The starting design was a 116-residue nanobody directed at UPF0248 protein Arcpr_0226 from Archaeoglobi.

Target sequence: MKIKEILDKFKWHPNYDISKVTVVYIDRPKGFSEIRGDEIEKAGYKFLYLKSGLMIPVHRVVEIRYDKEVVWRKGDVEKQV

Starting nanobody: EVQLVESGGGLVQAGGSLGLSCSASGLVFIFHNMGWYRQAPGKQREFVARITDDGSTNYADTVKGRFTISRDNAKNTVYLQMNSLKPEDTAVYYCSSRLSSRTPYWGQGTLVTVSS

Backbone model:
Amino acid sequence: MKIKEILDKFKWHPNYDISKVTVVYIDRPKGFSEIRGDEIEKAGYKFLYLKSGLMIPVHRVVEIRYDKEVVWRKGDVEKQV
Amino acid sequence: EVQLVESGGGLVQAGGSLGLSCSASGLVFIFHNMGWYRQAPGKQREFVARITDDGSTNYADTVKGRFTISRDNAKNTVYLQMNSLKPEDTAVYYCSSRLSSRTPYWGQGTLVTVSS
Repeated sequence: MKIKEILDKFKWHPNYDISKVTVVYIDRPKGFSEIRGDEIEKAGYKFLYLKSGLMIPVHRVVEIRYDKEVVWRKGDVEKQV
Repeated sequence: EVQLVESGGGLVQAGGSLGLSCSASGLVFIFHNMGWYRQAPGKQREFVARITDDGSTNYADTVKGRFTISRDNAKNTVYLQMNSLKPEDTAVYYCSSRLSSRTPYWGQGTLVTVSS
């Protein structure tokens, strides 16, 4: 599942709260930074567009959490039937 | 803390029907693939049915056409409807939950006994 699709599911699903989403990304020189889901104006396939005007390349995203659960992590293999 | 709690097990006569439920908490249910496994005494745990996060289903050959897995994402619940039950369906039925290729979570199981 692509990062855009994950973030859009949290944004539009009635049982979930986008403000509980955390996105972790590679941010030079600090290594990693976190943003909350409610800081994202729009999720694209190549960039996350923040309400601040910042654009984060999707390929720098390493983790998405909802509350305490890591729901996506870079390098995870999709399950097969 | 992740919990899977099965319910609906019991004693049923051969040819009868029984519905199982599994309630999940402490996880983002919409991204989990859910499954049912069973273990008869003295046997290895075996796959029964699986439903993916997008709703695709898969069944063991021994239950195809008789069992139906479904999910309710609003209730964080997965179901197993068992019809045309046979004595060989007697087992402890376990709910499973898996995110991607990670190690699955397991419930404590519910006993189903099918008498002739």

Numbering runs sequentially along each chain and follows no antibody scheme. All structures and outcomes below were computed, and none was checked by experiment.

The nanobody sat on the target mainly through two loops. In CDR1, Val28, Ile30 and Phe31 covered a largely nonpolar patch including the target's Phe10, Tyr16 and Val71, while His32 hydrogen-bonded to the target's Glu69. In CDR3, Leu99, Ser101 and Arg102 followed the target's strand and loop from Val70 to Val77. Each candidate was built on the parent sequence, the best design up to that point, and compared with it.

## Candidate 1: Phe31Tyr

Phe31 of CDR1 lay against the target's Met1, Ile6, Lys9, Phe10 and Val71. Taken alone, the Phe31Tyr variant was predicted to bind less tightly than the parent sequence. It had no reliable pose; the added hydroxyl may have been hard to accommodate in such greasy surroundings.

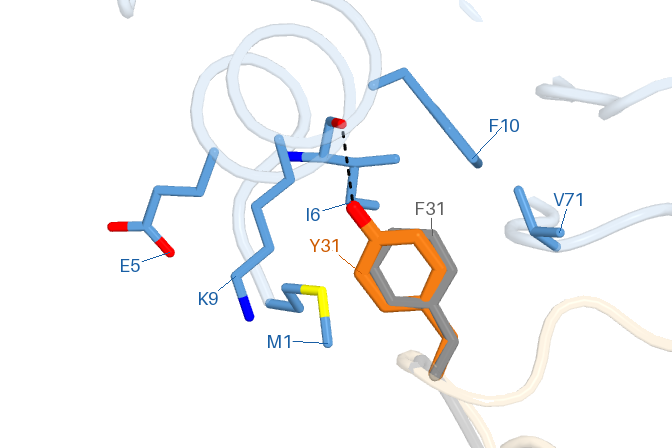
Phe31Tyr near the target's Met1, Ile6, Lys9, Phe10 and Val71, with the old side chain gray, the new one orange and target residues blue. Only one of the repeated predictions is pictured each time, with dashes for its possible hydrogen bonds; only those that persist from model to model count as bonds in the text.

## Candidate 2: Leu27Ala/Thr52Met/Arg98Ser

Leu27 of CDR1 grazed the target's Glu69, Thr52 of CDR2 grazed its Val81, and Arg98 of CDR3 made no lasting contact. Following these swaps, the modelled complex was less stable. Its geometry was uncertain, and such faint original contacts did not explain the loss.

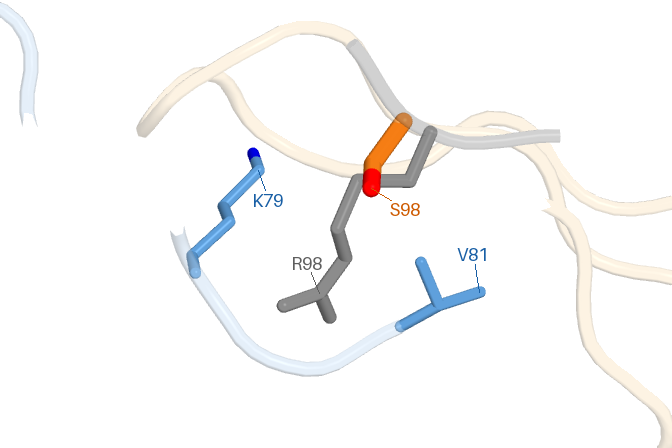
Arg98Ser beside the target's Lys79 and Val81.

## Candidate 3: Ser101Asp

Ser101 of CDR3 shared a backbone hydrogen bond with the target's Val77. According to the prediction, Ser101Asp made the binder better at holding the target, and it was carried forward. Asp101 kept that bond and packed against the target's Val77 and Lys79. The added packing, perhaps with attraction to the lysine, apparently outweighed the like charge of the target's nearby Asp76.

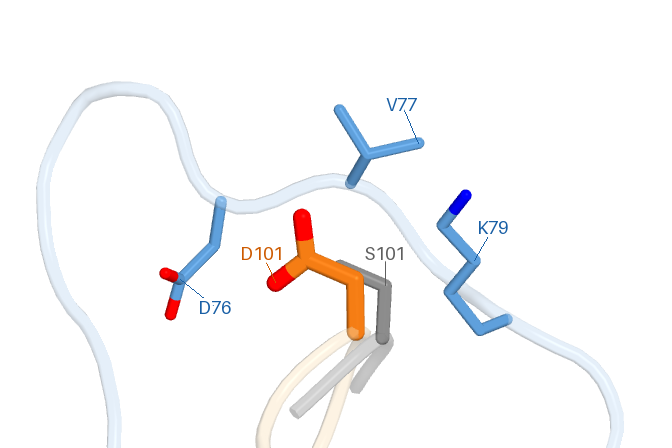
Ser101Asp with the target's Asp76, Val77 and Lys79.

## Candidate 4: Phe31Val/His32Tyr/Ser56Arg

Phe31 occupied the target's nonpolar patch, His32 bonded to the target's Glu69, and Ser56 of CDR2 had no steady partner. This variant was expected to bind far more tightly, and all three swaps entered the parent sequence.

Val31 touched only the target's Met1 and Val71, Tyr32 retained the hydrogen bond and packing with Glu69, and Arg56 made no steady contact. The binder's Phe29 and Ile30 gained backbone hydrogen bonds to the target's Tyr16 and Lys9 respectively, and Ile30 reached the target's Phe10. A smaller residue 31 may have let CDR1 settle closer, though no swap could be credited individually.

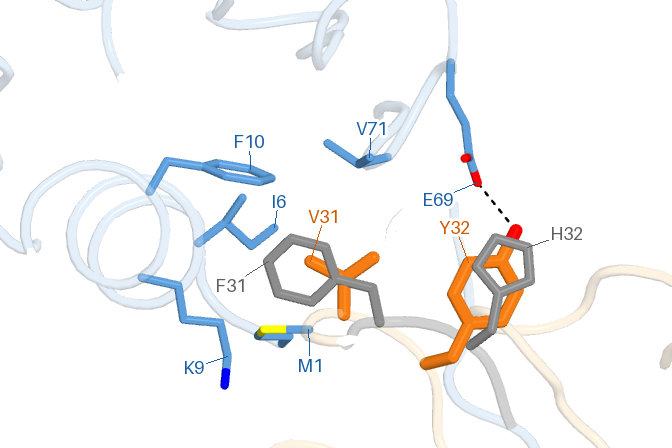
Phe31Val/His32Tyr with the target's Met1, Phe10, Glu69 and Val71.

## Candidate 5: Val28Asn/Ile30Thr/Met34Leu

In CDR1, Val28 rested on the target's Phe10, Tyr16, Tyr66, Glu69 and Val71, and Ile30 on its Lys9, Phe10, His13 and Tyr16. Met34 only brushed the target's Val81. With these swaps, the computed complex was much less stable and had no dependable arrangement. Placing polar groups against an aromatic surface was a plausible cause, although Met34Leu could have contributed.

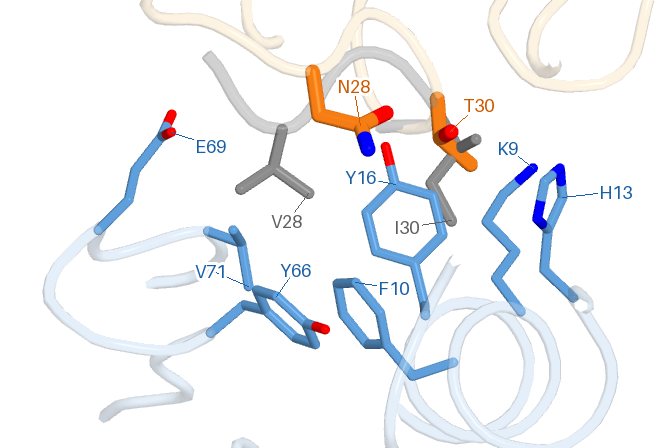
Val28Asn/Ile30Thr laid onto the parent's pose, near the target's Phe10, His13, Tyr16 and Tyr66.

## Candidate 6: Gly26His/Leu27Arg/Arg50Lys

Gly26 and Leu27 of CDR1 skimmed the target's Glu69, while Arg50 of CDR2 packed against and hydrogen-bonded to the target's Gln80 and Val81. The prediction made this binder far worse at holding the target, with no trustworthy pose. Lysine may have failed to reproduce the bonds of arginine's broad guanidinium group, or replacing glycine may have strained CDR1.

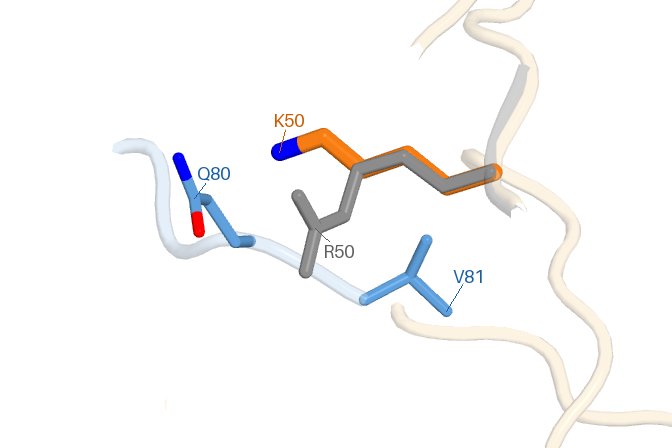
Arg50Lys laid onto the parent's pose, beside the target's Gln80 and Val81.

## Candidate 7: Ser100Arg

Ser100 of CDR3 touched the target's Asp76 and shared a backbone hydrogen bond with its Lys79. On its own, Ser100Arg was predicted to bind about as tightly as the parent sequence, which was retained. Arg100 reached the target's Trp72, bonded to the Asp76 backbone and formed a salt bridge with Glu78. However, the binder's Asn33 lost its hydrogen bond to that same glutamate, so the gains may have been offset.

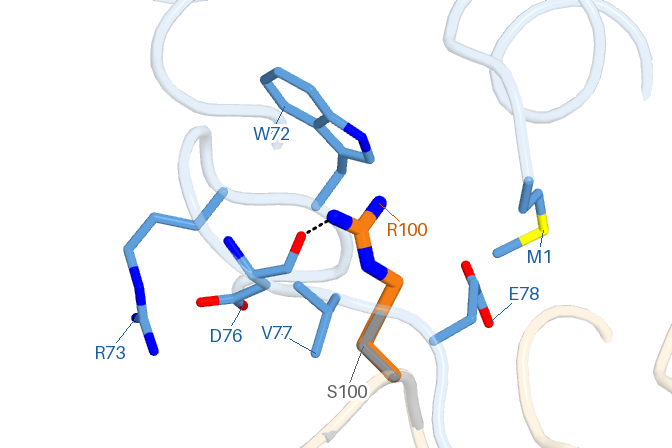
Ser100Arg with the target's Trp72, Asp76 and Glu78.

## Candidate 8: Ser100Phe

The same small serine, beside the target's Asp76 and Lys79, was exchanged for an aromatic residue. Following Ser100Phe, the modelled complex was more stable, and the swap was kept. The ring packed among the target's Met1, Trp72, Asp76, Val77 and Glu78. Burying this surface seemed to repay the loss of the backbone bond to Lys79, along with hydrogen bonds from the binder's Phe29, Asn33 and Asp53.

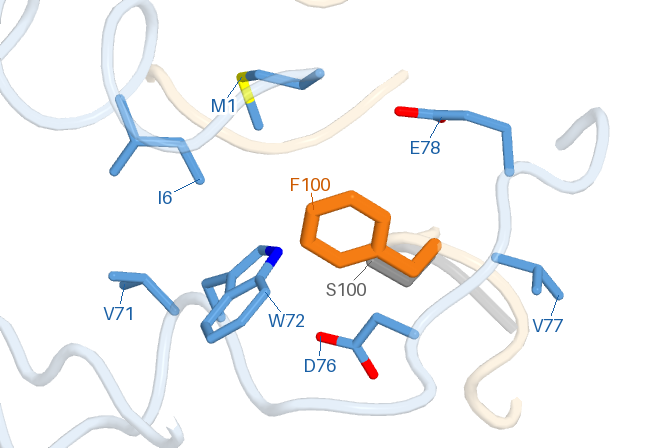
Ser100Phe among the target's Met1, Trp72, Asp76, Val77 and Glu78.

## Candidate 9: Asn33Met/Phe100Arg/Arg102Lys

Asn33 of CDR1 touched the target's Val81, and Phe100 lay between its Met1 and Trp72. Arg102 bonded to the target's Val70 backbone, packed on Arg73 and formed a salt bridge with Asp76. By the prediction, these swaps left the binder much worse at holding the target.

Met33 touched the target's Gln80 and Val81. Arg100 paired with the target's Glu78 but missed Met1 and Val77, and Lys102 kept only the bond to Val70. Losing both the ring's packing and the Asp76 salt bridge probably mattered.

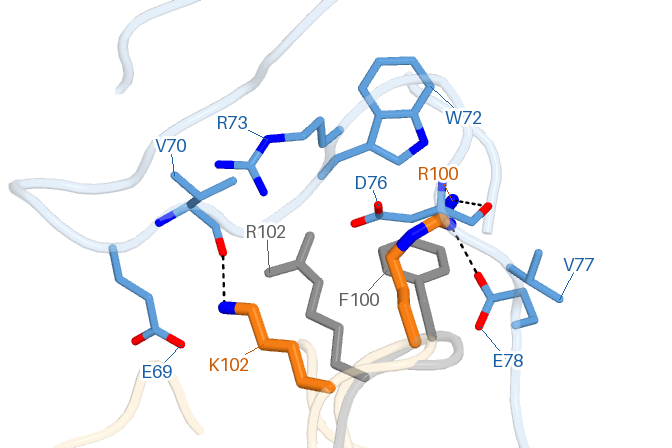
Phe100Arg/Arg102Lys with the target's Val70, Trp72, Arg73, Asp76 and Glu78.

## Candidate 10: Phe29Gly/Leu99Phe/Arg102His

Phe29 made glancing contact with the target's Tyr16, Leu99 leaned on its Val71, and Arg102 spanned its Val70 and Asp76. This variant was expected to bind far less tightly, and its placement was unresolved. Histidine, short and mostly neutral, was unlikely to preserve the salt bridge, but a looser CDR1 or crowding at position 99 could also have been responsible.

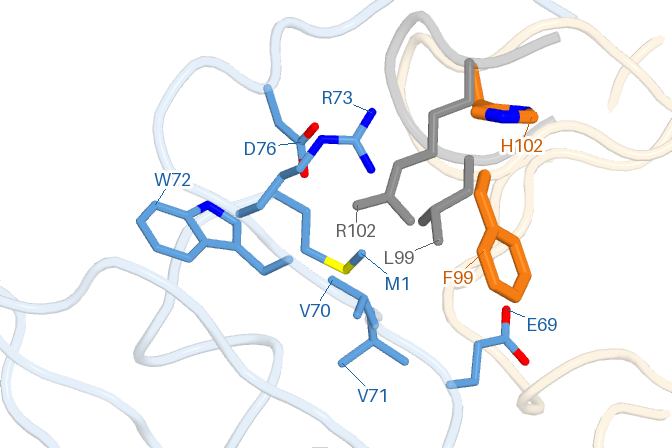
Leu99Phe/Arg102His laid onto the parent's pose, near the target's Val70, Val71, Arg73 and Asp76.

## Candidate 11: Asp53Val

Asp53 of CDR2 packed against the target's Lys9 and formed a salt bridge with it. After Asp53Val, the computed complex was about equally stable, and the parent sequence stood. Val53 touched the target's Met1 and Lys9, suggesting that nonpolar contact could substitute for this ion pair.

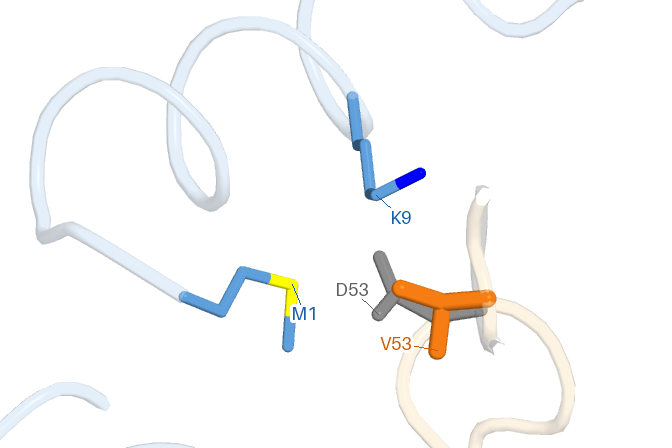
Asp53Val beside the target's Met1 and Lys9.

## Candidate 12: Leu27Val/Ile30His/Asp101Glu

Leu27 lay at the edge of the target's Glu69, Ile30 covered its Lys9, Phe10, His13 and Tyr16, and Asp101 met its Val77 and Lys79. According to the prediction, the swaps made the binder far worse at holding the target. No convincing pose emerged. As in candidate 5, a polar residue had replaced Ile30, a suggestive parallel that did not isolate the cause.

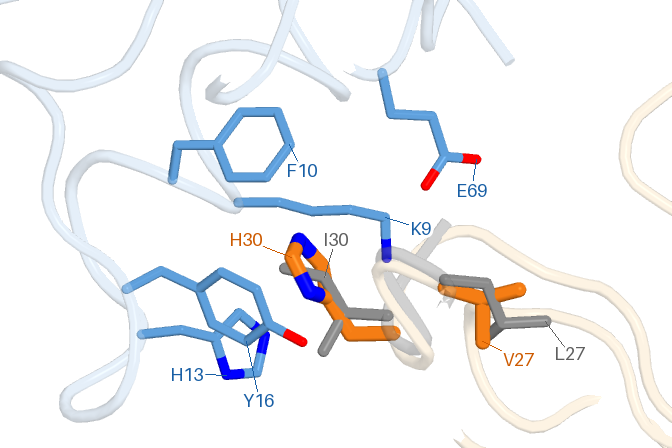
Leu27Val/Ile30His laid onto the parent's pose, near the target's Phe10, His13, Tyr16 and Glu69.

## Candidate 13: Tyr32Phe

Tyr32 packed against the target's Glu69 and hydrogen-bonded to it. Taken alone, the Tyr32Phe variant was predicted to bind far less tightly, and it could not be placed with confidence. Only a hydroxyl had been removed, which pointed to the importance of a hydrogen-bond donor here, a role the original histidine could also fill.

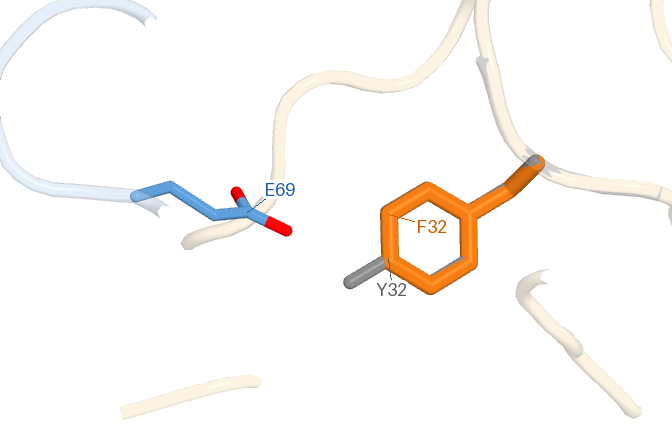
Tyr32Phe laid onto the parent's pose, beside the target's Glu69.

## Candidate 14: Phe100Tyr

Phe100 was surrounded by the target's Met1, Trp72, Asp76, Val77 and Glu78. Following Phe100Tyr, the modelled complex was much less stable. Tyr100 bonded to the target's Val71 backbone but lost Met1 and Glu78, while the binder's Arg50 lost its bond to the target's Val81. Satisfying the hydroxyl may have shifted the ring and disturbed the wider interface.

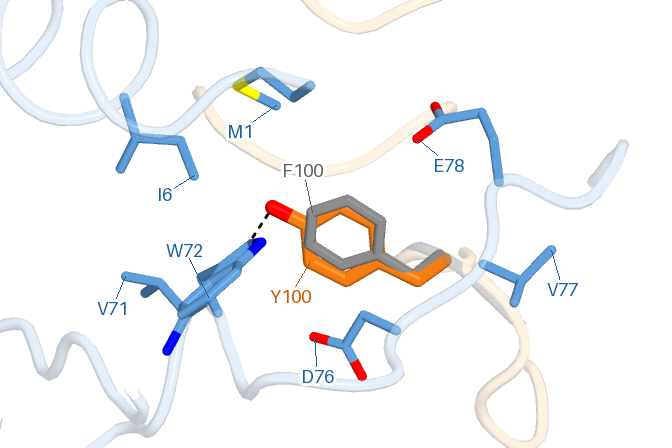
Phe100Tyr with the target's Met1, Val71, Trp72, Val77 and Glu78.

## Candidate 15: Val31Leu/Phe100Ser/Asp101Thr

Val31 touched the target's Met1 and Val71, Phe100 filled the site by its Trp72, and Asp101 lay along its Val77 and Lys79. The prediction rated this binder far worse at holding the target. Leu31 additionally reached the target's Ile6 and Phe10, but Ser100 offered only a bond to the Val77 backbone, and Thr101 only packing on Val77. Undoing the earlier CDR3 gains probably accounted for some of the decline.

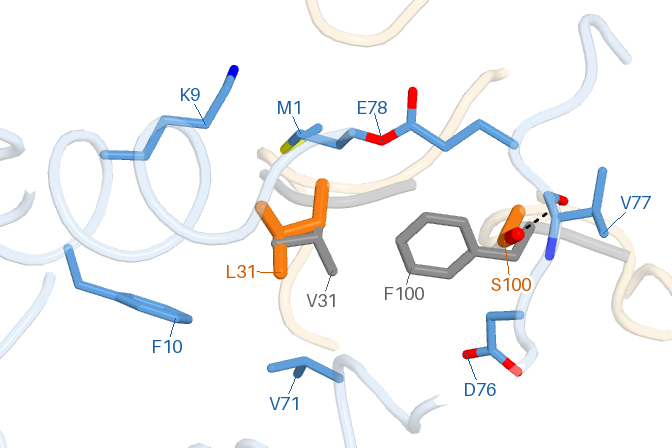
Val31Leu/Phe100Ser with the target's Met1, Phe10, Val71 and Val77.

## Candidate 16: Phe100Gly

This swap removed the ring lying against the target's Met1, Trp72 and Asp76 to Glu78. The variant was expected to bind less tightly than the parent sequence. Gly100 recovered the backbone bond to the target's Lys79, and the binder's Asn33 bonded again to Glu78, but these apparently could not replace the aromatic packing.

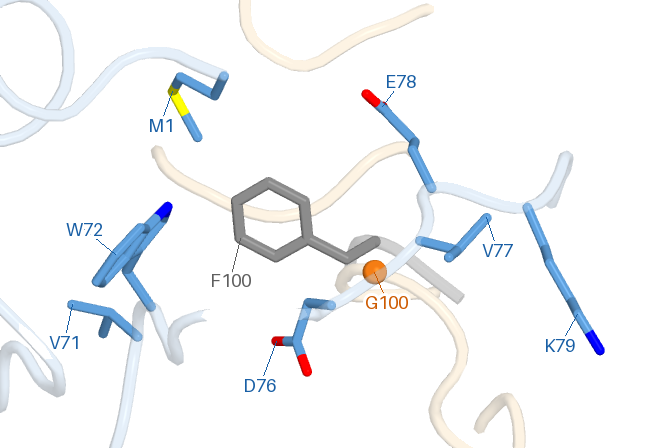
Phe100Gly with the target's Met1, Trp72, Val77, Glu78 and Lys79.

## Candidate 17: Leu27Phe

Leu27 made only marginal contact with the target's Glu69. With Leu27Phe, the computed complex was about as stable as before, and the swap was not adopted. Phe27 remained equally peripheral, so its extra bulk presumably had little to engage.

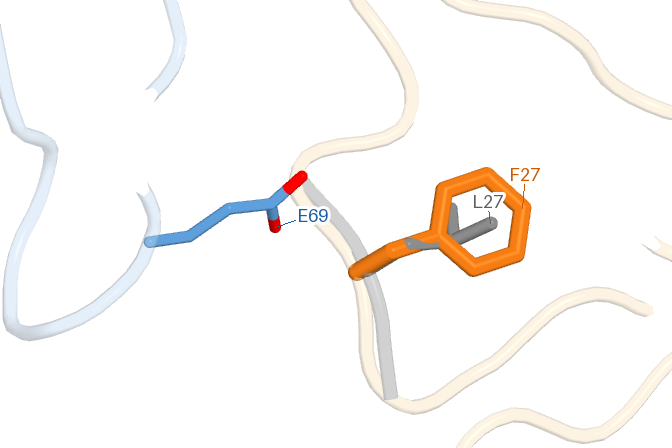
Leu27Phe near the target's Glu69.

## Candidate 18: Asp101Val

Asp101 shared a backbone bond with the target's Val77 and packed on Val77 and Lys79, close to the like-charged Asp76. According to the prediction, Asp101Val made the binder worse at holding the target. Val101 kept the bond and packing, yet the binder's Asn33, Tyr37 and Arg50 lost contacts with the target's Gln80 or Val81. The carboxylate may have helped position the target's tail through Lys79, though the local contacts did not establish this.

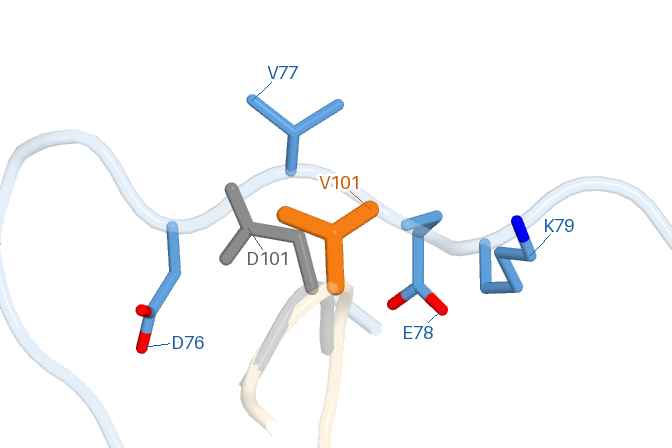
Asp101Val with the target's Asp76, Val77 and Lys79.

## The resulting design

The best design was candidate 8, carrying Phe31Val/His32Tyr/Ser56Arg/Ser100Phe/Ser101Asp. It had a confidently modelled interface and was predicted to bind far better than the starting nanobody.

Final sequence: EVQLVESGGGLVQAGGSLGLSCSASGLVFIVYNMGWYRQAPGKQREFVARITDDGRTNYADTVKGRFTISRDNAKNTVYLQMNSLKPEDTAVYYCSSRLFDRTPYWGQGTLVTVSS

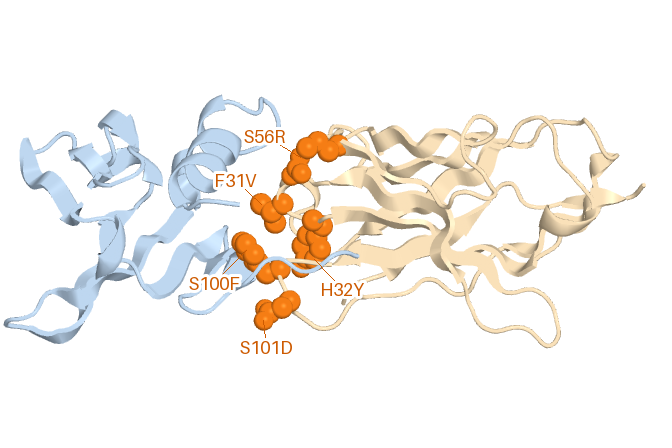
The whole final complex, with the target pale blue, the binder pale orange and the side chains that differ from the start as orange spheres.

In CDR1, the predictions favored nonpolar Val28 and Ile30 over the target's Phe10 patch, with a compact Val31 alongside, although the evidence for these came from combined swaps. Clearer was the preference for a hydrogen-bond donor at binder position 32, with tyrosine facing the target's Glu69.

In CDR3, they favored phenylalanine at 100, between the target's Met1 and Trp72, and aspartate at 101, beside its Val77 and Lys79. Leu99 on the target's Val71, Arg102 paired with its Asp76, and CDR2's Arg50 holding its Gln80 and Val81 seemed worth preserving, though none was changed alone. Binder position 27 tolerated phenylalanine, and position 53 valine.

The predictions argued against tyrosine at 31 or 100, phenylalanine at 32, glycine at 100, valine at 101 and, less certainly, polar residues at 28 and 30. An extra salt bridge or hydrogen bond at position 100 was no substitute for a well-fitted nonpolar ring.